The target is a zinc finger CGNR domain-containing protein from Actinomycetes.

Target sequence: MRPSVLTSARRAVAVINAFAGDPAPADLAAILRAHGEPDPVALTAEDVDALRAAAVLLREVFVAPDTDGAAAVLNRLLRERTGPLRLTTHGGATGWHPHLDHDDAPWDDWLIASSCLALAVLVWERGRPPGGSCAASRCGNVYLAQGSGIERRYCSRRCATRERVAAHRRARTAGPRAGRDGDDRLN

Starting binder sequence: MREELRAALERIAEEAVREVLANGVPPEEVAEGRERRRAYIREELGEMRERLERRGRLSEEEIELILIRKAARLWHYFAVAEIERHRERRRRA

Structure prediction before any mutation:
């Protein structure tokens, strides 16, 4: 997996989850910088509004019920919100790699293009949804699926721990259960 | 070119040099090709400004923010490439 794919996918998740609150422009700029955007990152109020709308669109990939649903959302975004695929080296600074955004794309168009490209690669490589929505009650966050192994269900260890404690508490009030059959239900 | 934009572009270029030096690239290697990169970036920004002006409806400030973002990305791409080239040379030595 190319590092740039994971960086772009993680950036999409961070931006989506930031808009579960009401981030200040500086908070959003810090997220972009933490995920590969060089200084300076200057966001206007209009940029923040556009990024919020982009996050709503991208969230649809993560709440899709299965791989076919996630792919359908991605295909729609790729058709309607990105430019044609092109290859670039940025004047020789990089190897040849694909881009879907225009060279002068505003922040929202760039976010959608870079995110959809990365998420499409993840679907292609893994044959499963690129992520999901957190299973913890009252949490609205999304998460990125792990590359292999046990299926992820929670956006964070904190959410996983909170739900494990709540489930254990419910089991005590309902009476003892027989031992588990089968393997770990980690997270 | 407005003075505020020129100052911002100079800061971006200087920060890219500091990043490359902080990652262990020798000063003489950093100096190599710096004028070529600067010339390339200047030309790219000029072409982009012309396209943005032809499109119309953008204020001068809006155009400058786009140019600053482009410059930051290009200098970053060149800095990353310089650091990686240096690390590869060290692995082979």

None of these binders has been made or tested; their structures and binding effects are all predictions.

Once L65W and R73Q are in the binder's sequence, predicted affinity is far lower. Both positions lie in helix 3. Leu65 has no stable contact with the target, whereas Arg73 forms a salt bridge with target Glu37 and rests against Pro38 and Trp110. The mutant cannot be placed reliably. Glutamine lacks arginine's charge and reach, a plausible cause, although the bulky tryptophan may contribute. The starting binder remains the working design.

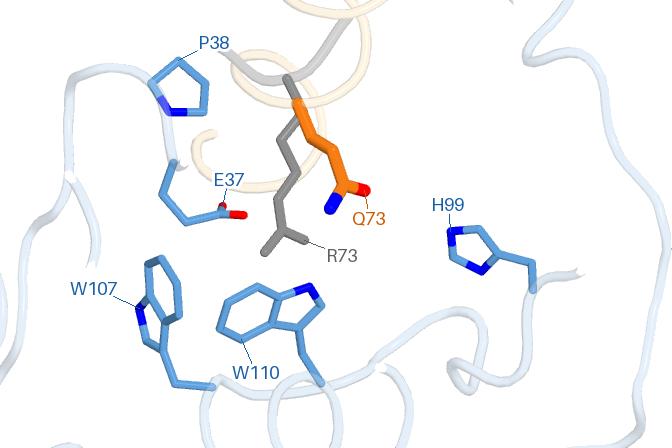
R73Q is shown with target Glu37, Pro38, His99, Trp107 and Trp110, with the old side chain in gray, the new one in orange and target residues in blue. Each close-up shows one of several predicted models, with close polar atoms joined by dashes; the text follows the consensus of the predictions, so the two can differ.

When R55G is applied, contact with the target is expected to weaken sharply. Binder Arg55, in helix 2, pairs with target Asp104, and the mutant has no dependable docking position. Glycine both removes the charge and makes the backbone more flexible, so the loss could reflect a loosened helix rather than the missing salt bridge. Arg55 stays.

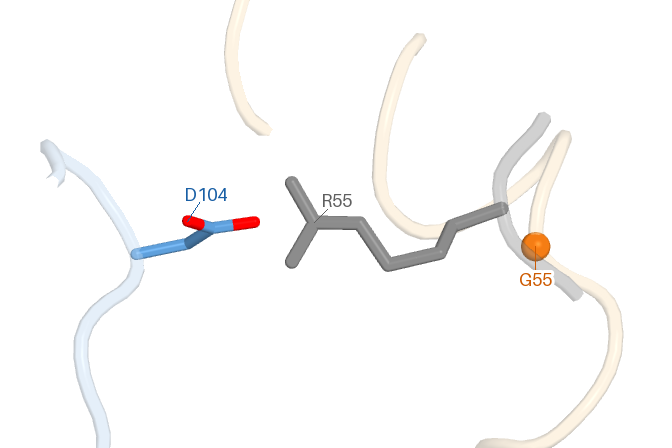
R55G is shown with target Asp104.

Once F78W is introduced, the binder becomes a tighter one in the prediction. Phe78, in helix 3, leans on target Ala93, which the tryptophan only grazes. Elsewhere, binder Arg37 gains a hydrogen bond to the backbone of target His90, while binder Arg69 loses contact with Pro106. The larger ring may therefore help indirectly, by adjusting how the binder sits against the His90 loop. This mutant becomes the working design.

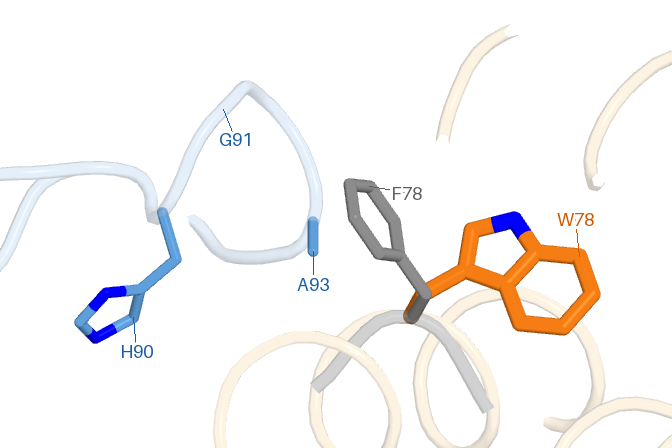
F78W is shown with target His90, Gly91 and Ala93.

Set against the working design, the mutant with R2S and H76N is predicted to bind more tightly. Position 2, in a loop at the binder's start, makes no lasting contact as either residue. In helix 3, Asn76 lies against target Pro38 as histidine did, and neighboring Tyr77 gains a hydrogen bond to target His90. The smaller asparagine might let the helix settle, but the effects of the two substitutions cannot be separated. Both are carried forward.

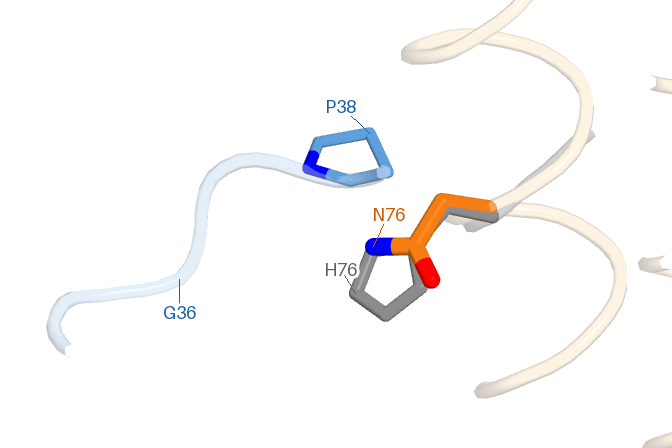
H76N is shown with target Gly36 and Pro38.

With K70M and R73Y in the sequence, computed affinity falls a long way. In helix 3, Lys70 lies along target Asp103 and forms a salt bridge with it; methionine holds no steady contact. Tyr73 gives up arginine's partners, Glu37, Pro38 and Trp110, and meets target Gly21 and Asp22 in a different binding pose. Removing positive charges that face acidic loops probably undermines the original arrangement, though neither substitution can be blamed alone. Both are discarded.

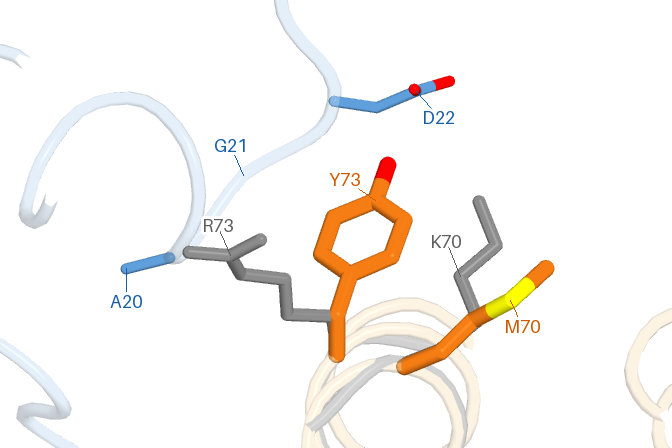
R73Y and K70M are shown with target Ala20, Gly21 and Asp22, with the old binder laid onto the new pose.

When K70R is applied, modelled contact with the target strengthens. Arginine keeps both the packing and the salt bridge that lysine makes with target Asp103, so the contacts alone do not explain the gain. Its longer reach and flat guanidinium group may offer the carboxylate better hydrogen-bonding geometry. Arg70 joins the working design.

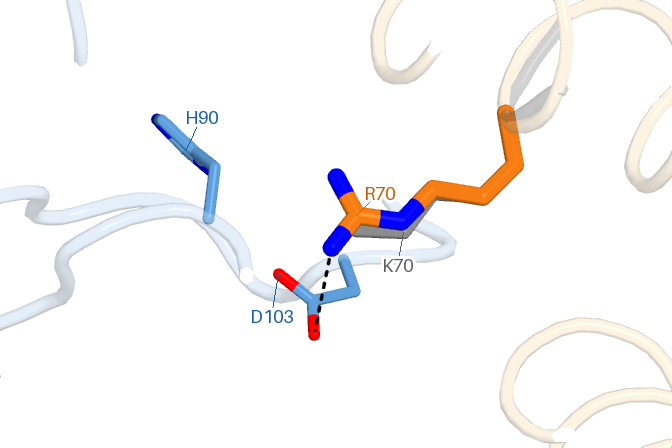
K70R is shown with target His90 and Asp103.

Once R34E and L65R are introduced, the binder is predicted to be neither appreciably tighter nor weaker. Position 34, in helix 2, does not engage the target with either charge. Arg65 just brushes target Thr44, while binder Tyr77 loses its contact with Thr94. Both substitutions appear peripheral, and neither is kept.

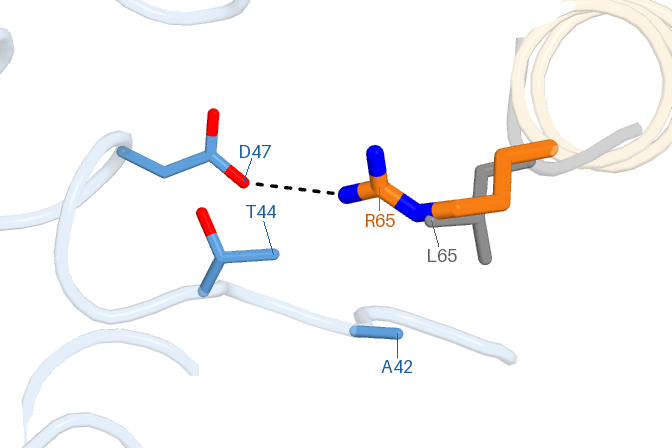
L65R is shown with target Ala42, Thr44 and Asp47.

Compared with the working design, the mutant with R49Y, L65R and A81G binds more tightly in the model. Position 49 in helix 2 and position 65 in helix 3 have no persistent target contact before or after. Gly81, also in helix 3, skims target Ala93 much as alanine did. These contacts offer no explanation, and no one substitution can take the credit. All three are carried forward.

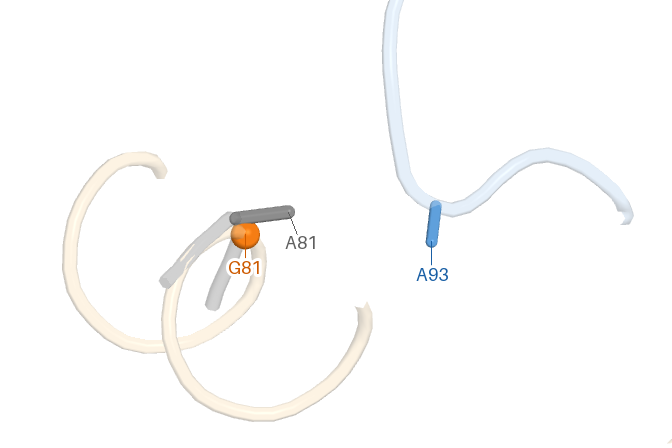
A81G is shown with target Ala93.

Once I66W and R70K are in the sequence, affinity is expected to be much lower. Ile66, in helix 3, sits against target Asp104, but tryptophan lies on Ala105 and Pro106 instead. Lys70 pairs with Asp104, whereas arginine held Asp103. Binder Arg65 gains a salt bridge to target Asp47, which evidently does not compensate. Returning to lysine undoes an earlier gain, and the large ring may also disturb the fit against this loop. Neither is retained.

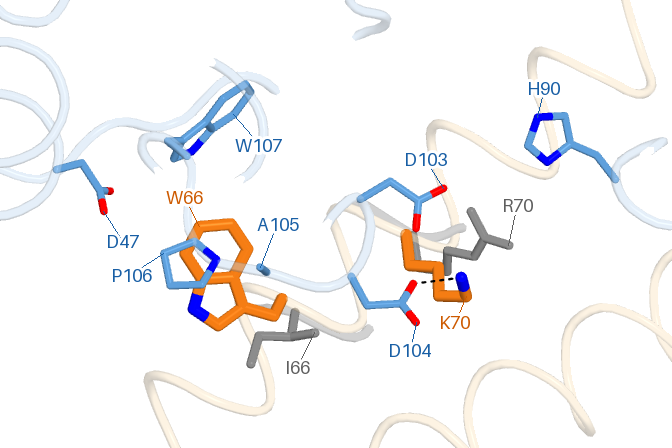
I66W and R70K are shown with target Asp47, His90, Asp103, Asp104, Ala105, Pro106 and Trp107.

When E44R is applied, contact with the target should weaken greatly. Binder Glu44, in helix 2, sits near the like charge of target Asp103, so reversing it looks attractive on paper. Yet Arg44 finds no stable partner and the pose shifts: binder Arg73 leaves Pro38, and Tyr77 loses its hydrogen bond to His90. Glutamate may help organize the binder's own nearby positive side chains, which another arginine would repel. Glu44 stays.

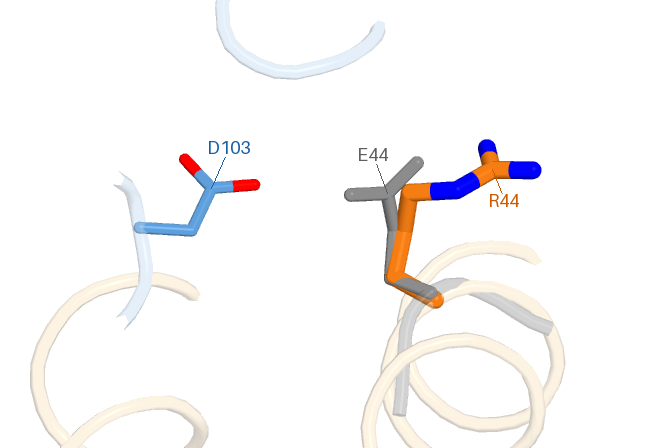
E44R is shown with target Asp103.

Once Y77F is introduced, the binder becomes a weaker one in the prediction. Phenylalanine preserves the ring's contacts with target His90 and Thr94, but lacks the hydroxyl that hydrogen-bonds to His90. Since nothing else in the sequence changes, that bond is the likely source of tyrosine's advantage. The working design keeps Tyr77.

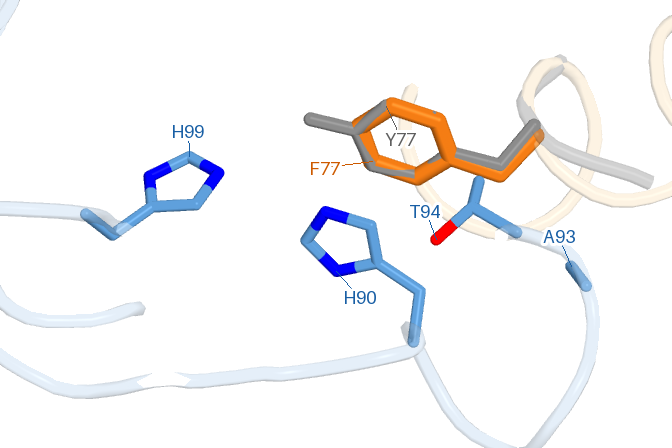
Y77F is shown with target His90, Ala93, Thr94 and His99.

The R55N mutant and the working design are predicted to bind about equally well. Asparagine gives up the salt bridge to target Asp104, while binder Arg69 gains one to Glu37, possibly making up the difference. The Arg55 bridge thus seems dispensable here, which suggests that glycine's earlier cost came from its flexibility, although that was in a different background. With no clear gain, Arg55 is retained.

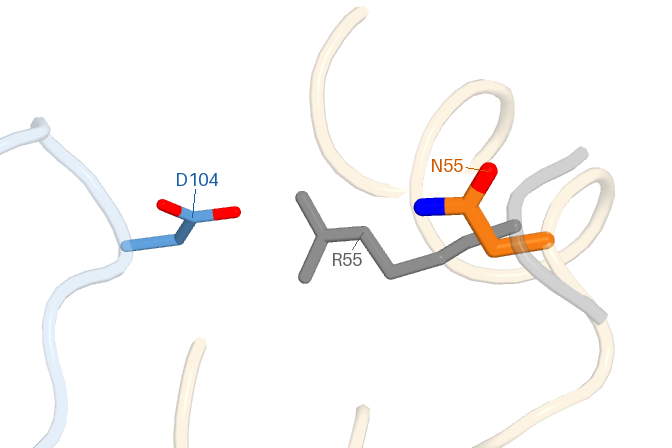
R55N is shown with target Asp104.

With R34E and I66L in the sequence, computed affinity is lower. Position 34 again makes no steady contact. Leucine touches target Asp104 and Ala105 only lightly, where isoleucine rested firmly on Asp104. Binder Met48 also loses contact with Asp103, although Arg69 regains Pro106. Because R34E was part of a neutral mutant earlier, the altered branching at position 66 is the likelier cause. Both are discarded.

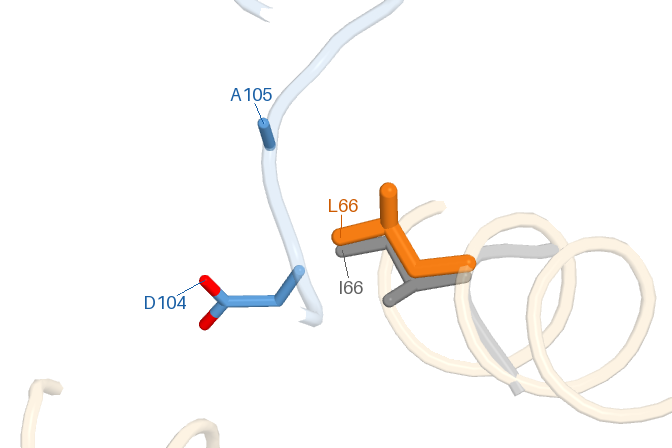
I66L is shown with target Asp104 and Ala105.

When A22E, L52N and I66L are applied, modelled contact with the target weakens drastically. Ala22, in helix 1, has no regular target partner, but Leu52 in helix 2 and Ile66 both press against target Asp104. No reliable pose emerges for the mutant. Replacing a nonpolar leucine with a shorter, polar asparagine while reshaping position 66 may dismantle the surface that supports this loop, though the individual effects are unresolved. The working design is unchanged.

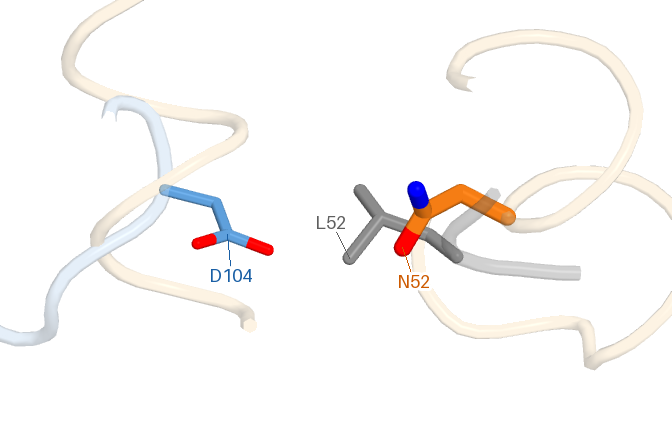
L52N is shown with target Asp104, with the mutant laid onto the earlier design's pose.

Once I66L and R90L are introduced, the binder is expected to become a weaker one. Binder position 90, late in helix 3, stays out of steady contact as either residue. Leu66 again only grazes target Asp104 and Ala105, and Met48 again loses Asp103. The same pattern with a different accompanying substitution strengthens the inference that isoleucine's shape matters. Neither is kept.

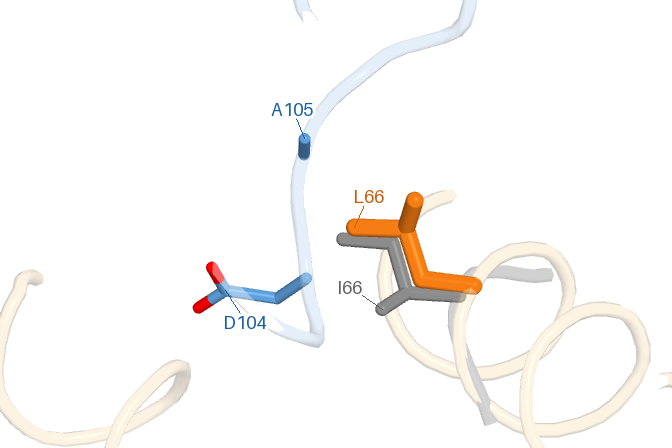
I66L is shown with target Asp104 and Ala105.

The best design overall carries R2S, R49Y, L65R, K70R, H76N, F78W and A81G. It is predicted to bind far better than the starting binder, and its interface is modelled with confidence.

Final binder sequence: MSEELRAALERIAEEAVREVLANGVPPEEVAEGRERRRAYIREELGEMYERLERRGRLSEEEIERILIRRAARLWNYWAVGEIERHRERRRRA

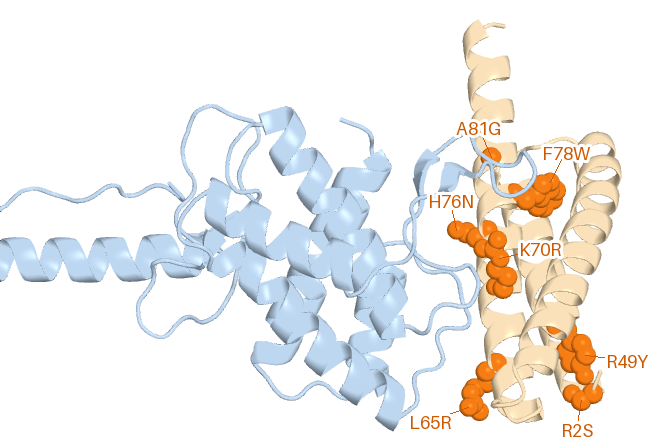
The whole final complex is shown with the target in pale blue, the binder in pale orange and the side chains that differ from the start as orange spheres.

The predictions favor a binder that holds three target loops together. At the loop bearing Asp103 and Asp104, they favor arginine over lysine at binder position 70, with nonpolar support from Met48, Leu52 and the β-branched Ile66, while Arg69 bonds to the backbone of Ala105 and lies against Trp107. At the loop bearing Glu37, they favor the long, positive Arg73, which also meets Pro38 and Trp110, with Asn76 beside Pro38 and Ile12 and Ile68 against Pro40. At the His90 loop, they favor Tyr77 with its hydroxyl and tryptophan at position 78, accompanied by hydrogen bonds from Arg37 and Tyr40 to the target backbone.

They disfavor glycine at position 55, though asparagine is tolerated, and mutants that remove the charge at 70 or 73, make position 52 polar, or put leucine or tryptophan at 66. Acidic as this target surface is, they also favor leaving Glu44 in place over turning it into arginine.